Biochemist: The target is a hemerythrin-like domain-containing protein from Chytridiomycetes, possibly just one domain of it: MDPYTNWSATLKSFHDHFRRDLCRLIQEAESLKRKSPKPLLRSTAQYLSYLHTHHTIEDRRIFPFLARKMDVSGFAKDHKQLEKIMEKIEQTCEEEKRKGERCQEEETFDVEGFTKLLKELRDLVFPHMRLEEDLTAPEKMKSLFSPEEMRLMLS

The starting design is an 87-residue minibinder: MKKLSFEEIEEAMNQILDEFKEELKEIKKSDEDDEERIFRAMIAFGKAFERFQDLVDRAENAEAREKASELADKIIRAMFDEIEKLV

The two are predicted to dock like this:
């Protein structure tokens, strides 16, 4: 497989994983009913940690490489916007964890509000991932970078 | 290009998965931070992914190709489970 196709397939595989997991989290939230939210909150925190790391790799390793031949400022702006909604969701997970530690049974988990935040994340991150995939498609990358440059980025 | 039976492909794909798991064990032992570990895991994933596609393309017939593609999908999901353990 050439390095341009391999890059594109690898990026899409990671993005498909993130998309599938977020959809699963949304479905879990929508079907929570009277179940404990703790498993959902733990899974969401793990998902966000992994997504943060993915964005950090893009910002620090991938986008600087791409920036040599293309404008990546839109991707970086998207990550800043995404960070805001991700922080809101993380704060909710931490607040609910602290409530559980204090045994505050009178306060209920706002599952509708949490679900709305997850859907806001979906509506921002899915188009962002699609844009990254489209703008780094094999044909575009082949027109900008040599095979050797691609292998150096992936090494 | 040498054509392969599904059984030969299955053995090769499982060996690639084992090599991937060993590479992740070495990544996990490193003093590197989480972002470097995940970046190295992404590179290892891409190398394994390329090898899976080569094996599928070498299937001796359509039945072997279909089975190999299904196995590759299962292994890819397992590989993401392993990557997530790095964080």

Where do they meet?

Structural biologist: Binder helices 2 and 3 lie across a mostly helical surface. It includes target N6, T10, F14, H17, Y50 and I57, along with the positively charged R20, R60 and R61. Every structure and binding effect we discuss is computed, not measured.

Biochemist: The first trial mutates the binder with I43Y, F45M and V87Q. What happens?

Structural biologist: I43 rests against target L154, F45 covers target S13 and F14, and V87 grazes target S49 and T53. The variant underperforms the starting design in silico. Y43 adds a hydrogen bond to target N6, but M45 loses target S13, and the binder shifts, parting I38 from target Y50 and T53. Those losses may outweigh the gains.

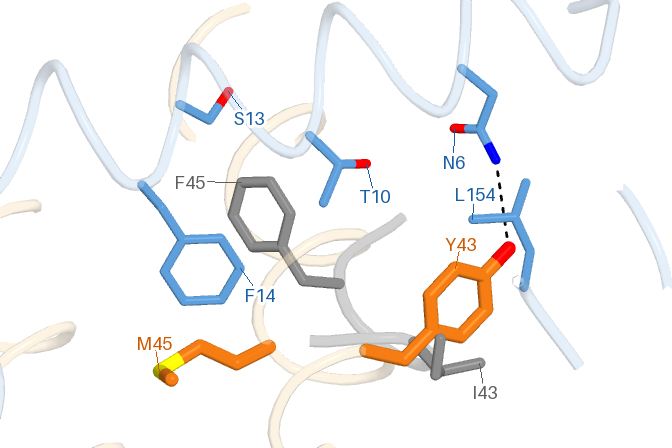
I43Y and F45M near target N6, S13, F14 and L154, with old side chains gray, new ones orange and target residues blue. Here and below, any dashes link polar atoms that lie close in one sampled model; the text follows the consensus of the predictions, so the two can differ.

Biochemist: Back on the starting design, what about F39W with F80Y?

Structural biologist: F39 lies against target I57 and R61, and F80 against target S13, F14 and H17. The pair is predicted to impair binding. No reliable placement emerges, so I can only suggest that these spots have little room for a larger ring or an added hydroxyl.

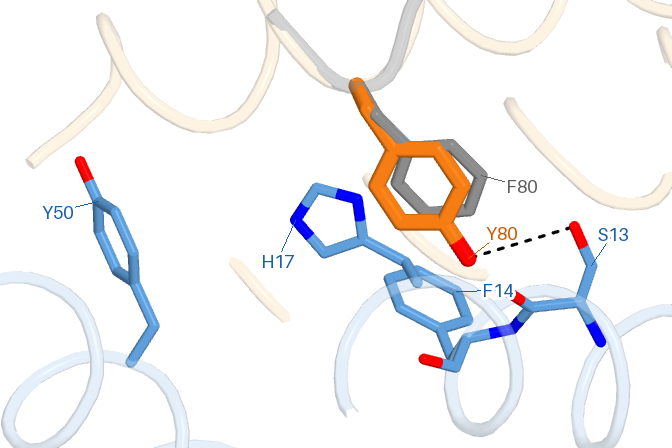
F80Y with target S13, F14, H17 and Y50.

Biochemist: And F39Y with M42A?

Structural biologist: F39 again starts on target I57 and R61, while M42 touches target F14. This is predicted to destabilize the complex. The binding mode becomes uncertain. Alanine may leave a hydrophobic gap, though the tyrosine could also be responsible.

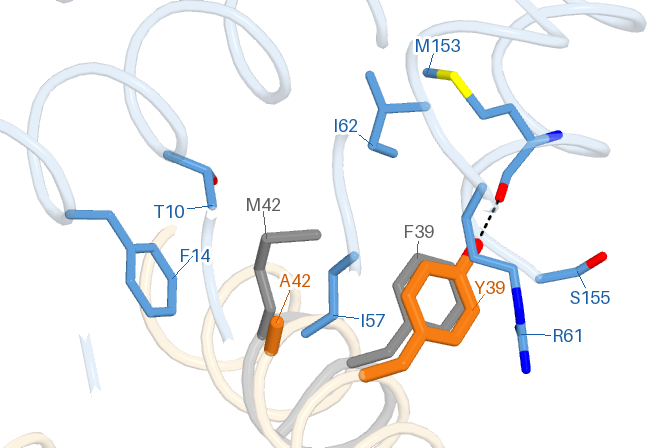
F39Y and M42A among target residues including F14, I57 and R61.

Biochemist: How does F80Y fare alongside E84Q?

Structural biologist: F80 covers the target patch around F14. E84 touches target Y50 and hydrogen-bonds to target H17, but sits near the like-charged target D21. The variant underperforms badly in silico, and its position is unresolved. Both trials containing F80Y lose ground, which casts suspicion on the hydroxyl without isolating it.

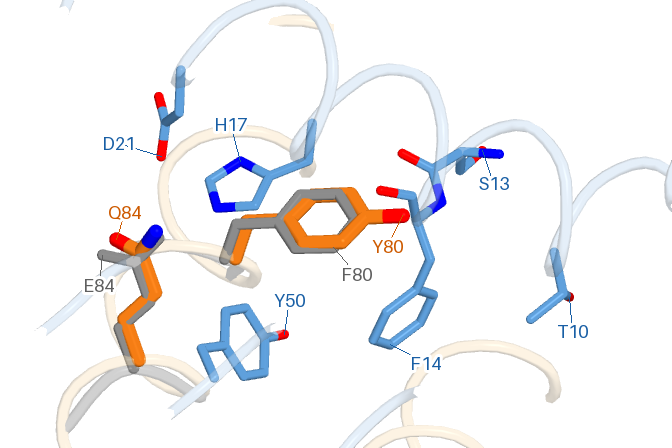
F80Y and E84Q near target F14, H17, D21 and Y50, with the variant laid onto the earlier design's pose.

Biochemist: What do I38A and G46S do?

Structural biologist: I38 contacts target Y50, T53 and I57, while G46 only brushes target N6 and T10. Together the mutations are predicted to improve binding greatly, and this becomes the current lead. S46 nestles against target T10 and hydrogen-bonds to both it and N6, while A38 only skims target T53 and I57. Serine seems to supply a small polar partner where glycine had no side chain, although shrinking position 38 may also help the helix settle.

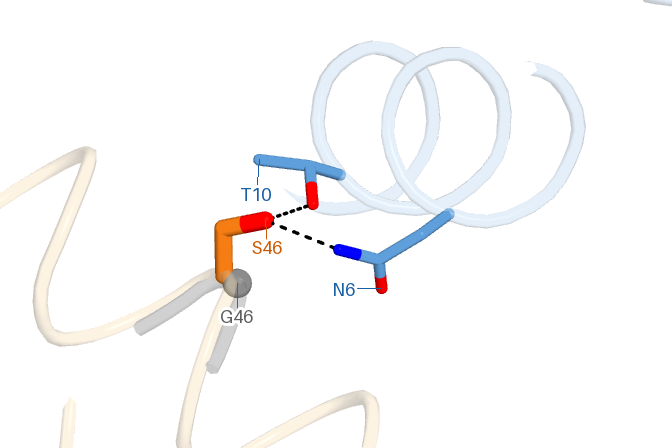
G46S beside target N6 and T10.

Biochemist: With A38 and S46 carried forward, what about E35D and R77W?

Structural biologist: E35 touches target T56 and forms a salt bridge with target R60, and R77 sits beside the like-charged target R20. The variant underperforms the current lead in silico. Yet D35 keeps the salt bridge, and W77 lies against target H17 and R20 with the repulsion gone. The contacts don't explain this result.

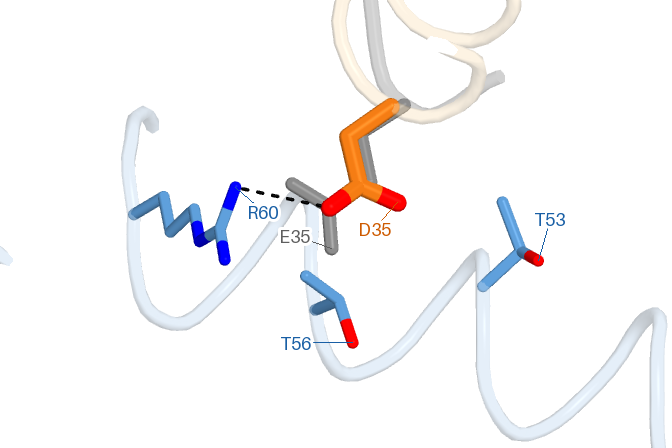
E35D with target T53, T56 and R60.

Biochemist: Suppose the mutations are E35K and S46I.

Structural biologist: E35 pairs with target R60, and S46 hydrogen-bonds to target N6 and T10. Replacing them is predicted to destabilize the complex severely. There is no dependable model of the new interface, but lysine would put a positive charge near arginine, and isoleucine would exchange a hydroxyl for nonpolar bulk. Either could hurt.

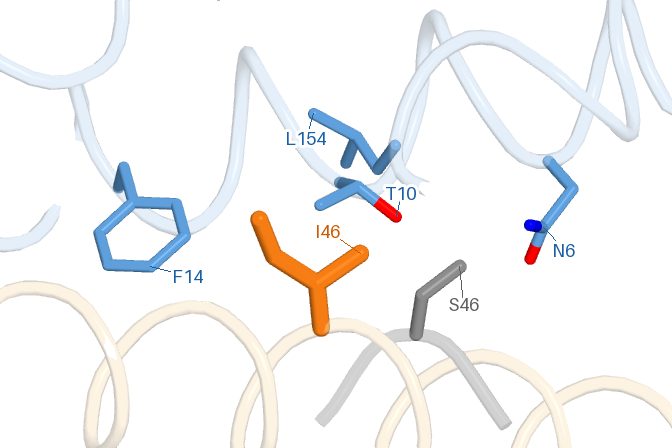
S46I near target N6, T10, F14 and L154.

Biochemist: What comes of F39D, F45T and I83G?

Structural biologist: F39 meets target I57 and R61, F45 spans target T10, S13 and F14, and I83 touches target F14 and Y50. Predicted binding is heavily impaired, and the binder finds no clear seat. Stripping away so much hydrophobic surface is the likely cause, and glycine may also loosen helix 3.

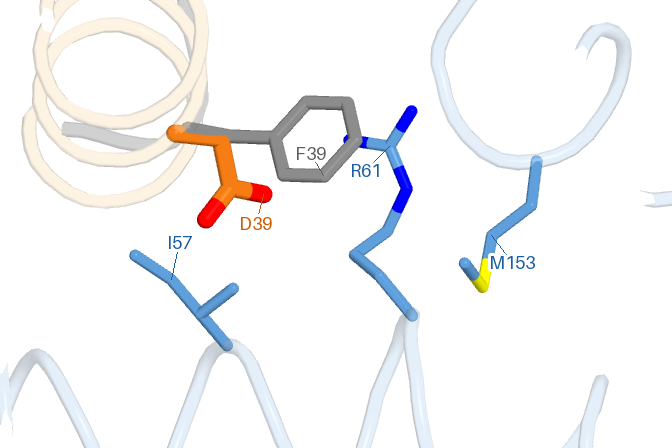
F39D near target I57, R61 and M153, with the variant laid onto the earlier design's pose.

Biochemist: And E36R, M42K and E50T?

Structural biologist: E36 forms a salt bridge with target R61, M42 tucks against target W7, F14 and I57, and E50 hydrogen-bonds to the backbone of target M1. In silico, this set underperforms by a wide margin. Its placement is uncertain, but R36 would face another arginine and K42 would bring charge into a nonpolar patch, both plausible penalties.

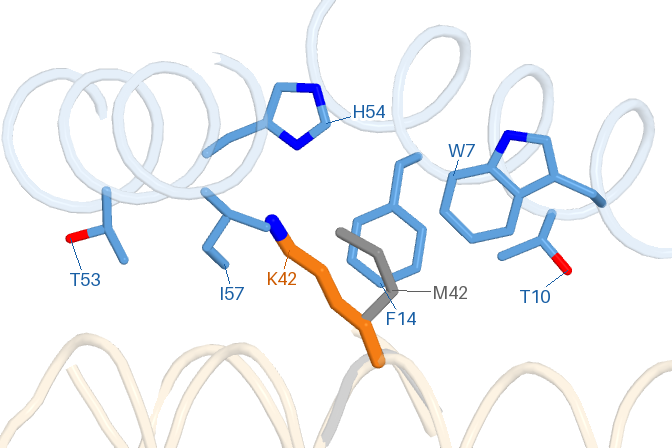
M42K among target residues including W7, F14 and I57, with the variant laid onto the earlier design's pose.

Biochemist: How about E35Y with V87Q?

Structural biologist: E35 contacts target T56 and pairs with target R60, whereas V87 has no lasting contact. The combination is predicted to stabilize the complex and takes over as the current lead. Y35 gives up the salt bridge but spreads across target T53, T56 and R60. Q87 reaches target Y50 and hydrogen-bonds to target T53. Broader coverage probably repays the lost charge pair. V87Q made no such bond in the first trial, so its role may depend on its surroundings.

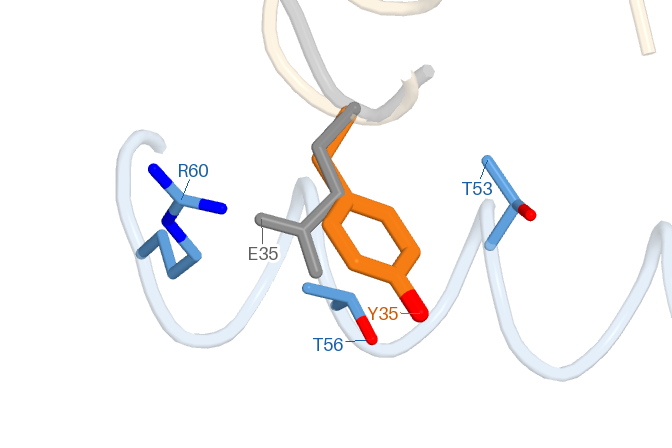
E35Y with target T53, T56 and R60.

Biochemist: Keeping Y35 and Q87, what do F45V and D54I do?

Structural biologist: F45 covers target T10, S13 and F14, and D54 is in faint contact with target M1. A large impairment of binding is predicted, with no trustworthy arrangement of the chains. Valine is shorter and less suited to helices than phenylalanine, which may matter, though D54I could contribute.

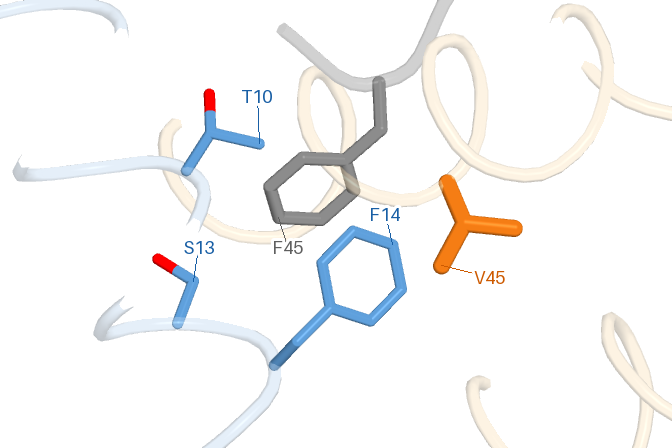
F45V with target T10, S13 and F14.

Biochemist: What about F49L, R77D and E84H?

Structural biologist: F49 touches target A9. R77 is near target R20, and E84, which hydrogen-bonds to target H17 and Y50, is near target D21, so both have like-charged neighbors. This variant outperforms the current lead in silico and replaces it. L49 still meets target A9, D77 forms a salt bridge with target R20, and H84 rests against target H17 and Y50 without the old hydrogen bonds. Better charge matching is the likely benefit, though no single mutation can take the credit.

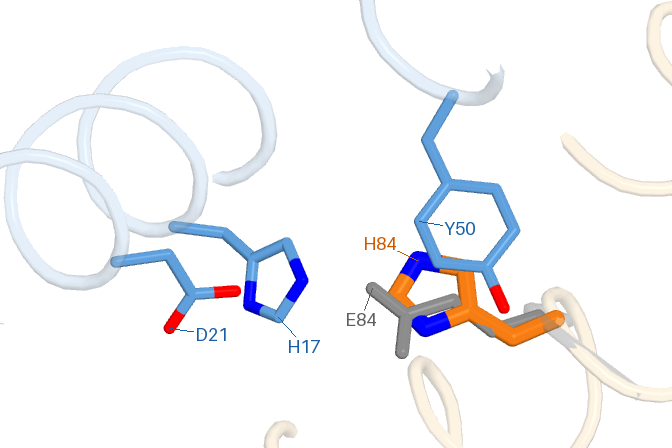
E84H with target H17, D21 and Y50.

Biochemist: With those three retained, what happens with F45V and L49Y?

Structural biologist: F45 lies on target S13 and F14, and L49 on target A9. The complex is predicted to be strongly destabilized. Y49 keeps target A9 and H84 gains a backbone hydrogen bond with target Y50, but V45 loses target S13. F45V has now fared poorly with different partners, suggesting that this position needs the ring's reach.

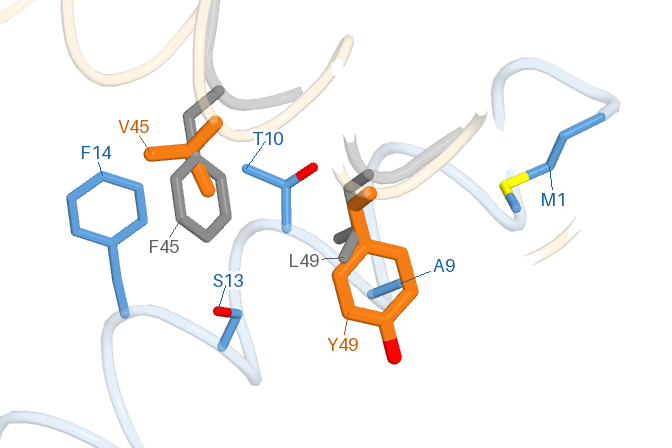
L49Y and F45V near target A9, S13 and F14.

Biochemist: And D33A with F80S?

Structural biologist: D33, in a loop, just grazes target R60, while F80 covers target S13, F14 and H17. The pair sharply underperforms in silico. A33 has no stable contact, and S80 only brushes target H17. Elsewhere, Y35, M42 and E50 lose target T53, T10 and M1, respectively. Removing the ring probably matters most, given how little D33 touched.

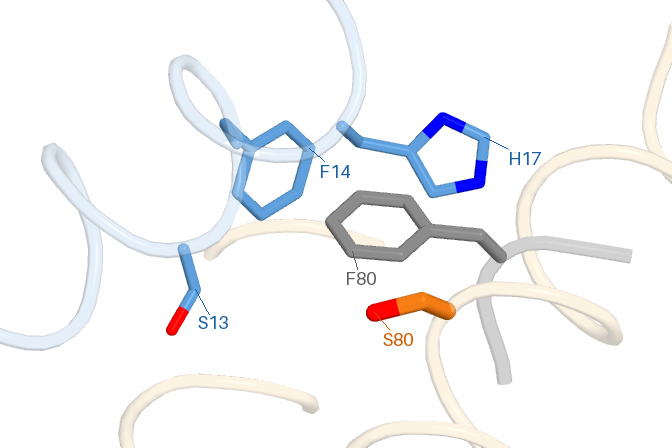
F80S with target S13, F14 and H17.

Biochemist: What is the effect of L49M and H84N?

Structural biologist: L49 meets target A9, and H84 meets target H17 and Y50. These mutations are predicted to impair binding. M49 retains its contact, while N84 makes a backbone hydrogen bond with target Y50 but loses target H17. Y35 trades target T53 for I57 and R61, and M42 loses target T10. Reduced coverage of target H17 may be part of the cost.

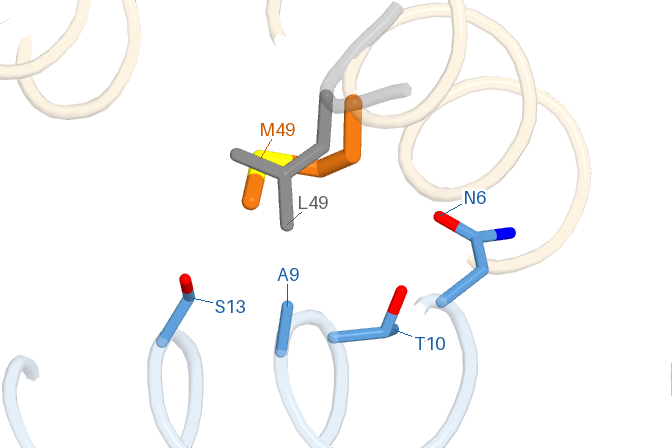
L49M near target N6, A9, T10 and S13.

Biochemist: How do I43K, L49M and D54E compare with the current lead?

Structural biologist: I43 touches target L154, L49 touches target A9, and D54 skims target M1. The variant underperforms in silico. The new residues keep those contacts, and K43 also reaches target S155. Y35 again trades target T53 for I57 and R61. Both L49M variants show that rearrangement, so methionine may be involved, but the contacts offer no clear explanation.

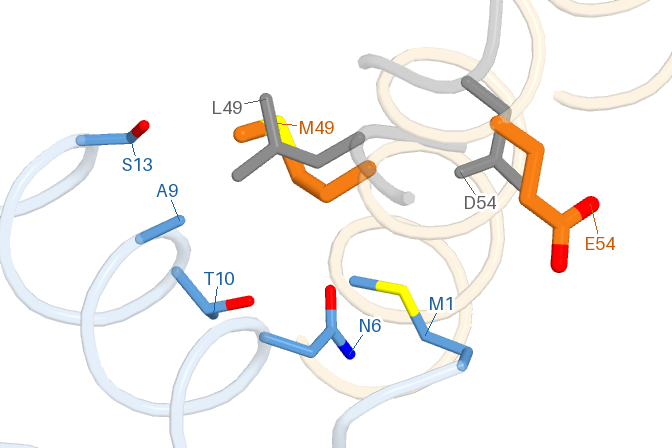
L49M and D54E near target M1, N6 and A9.

Biochemist: Which design is best overall?

Structural biologist: The one carrying E35Y, I38A, G46S, F49L, R77D, E84H and V87Q. It far outperforms the starting design in silico, with a confidently predicted interface: MKKLSFEEIEEAMNQILDEFKEELKEIKKSDEDDYERAFRAMIAFSKALERFQDLVDRAENAEAREKASELADKIIDAMFDEIHKLQ

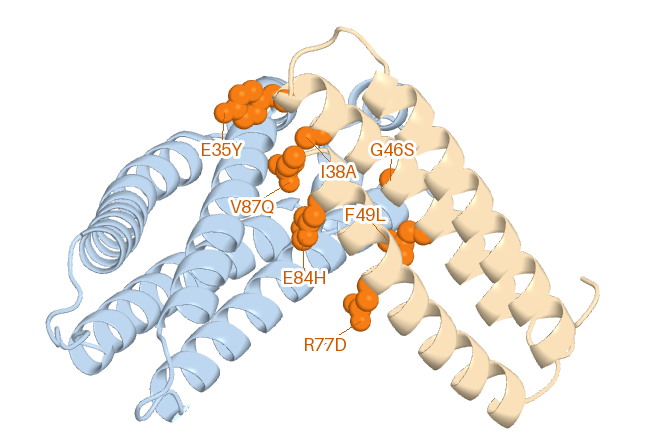
The final complex, with the target pale blue, the binder pale orange and side chains that differ from the start as orange spheres.

Biochemist: So what does this target want from a binder?

Structural biologist: Although the mutations always came in groups, the predictions favor a hydrophobic center: binder F45, F80 and M42 around target F14, F39 on target I57, and I43 on target L154. They favor a small hydrogen-bonding serine at binder position 46, facing target N6 and T10, together with alanine at 38.

Around that center, they favor acidic binder residues at 36 and 77, opposite target R61 and R20. Binder Y35 and Q87 cover the area around target T53, H84 sits against target H17 and Y50, and L49 meets target A9.

The predictions argue against shrinking the central phenylalanines, enlarging those at 39 and 80, putting charge into the hydrophobic patch, placing nonpolar bulk at 46, or pointing positive side chains at the target's arginines.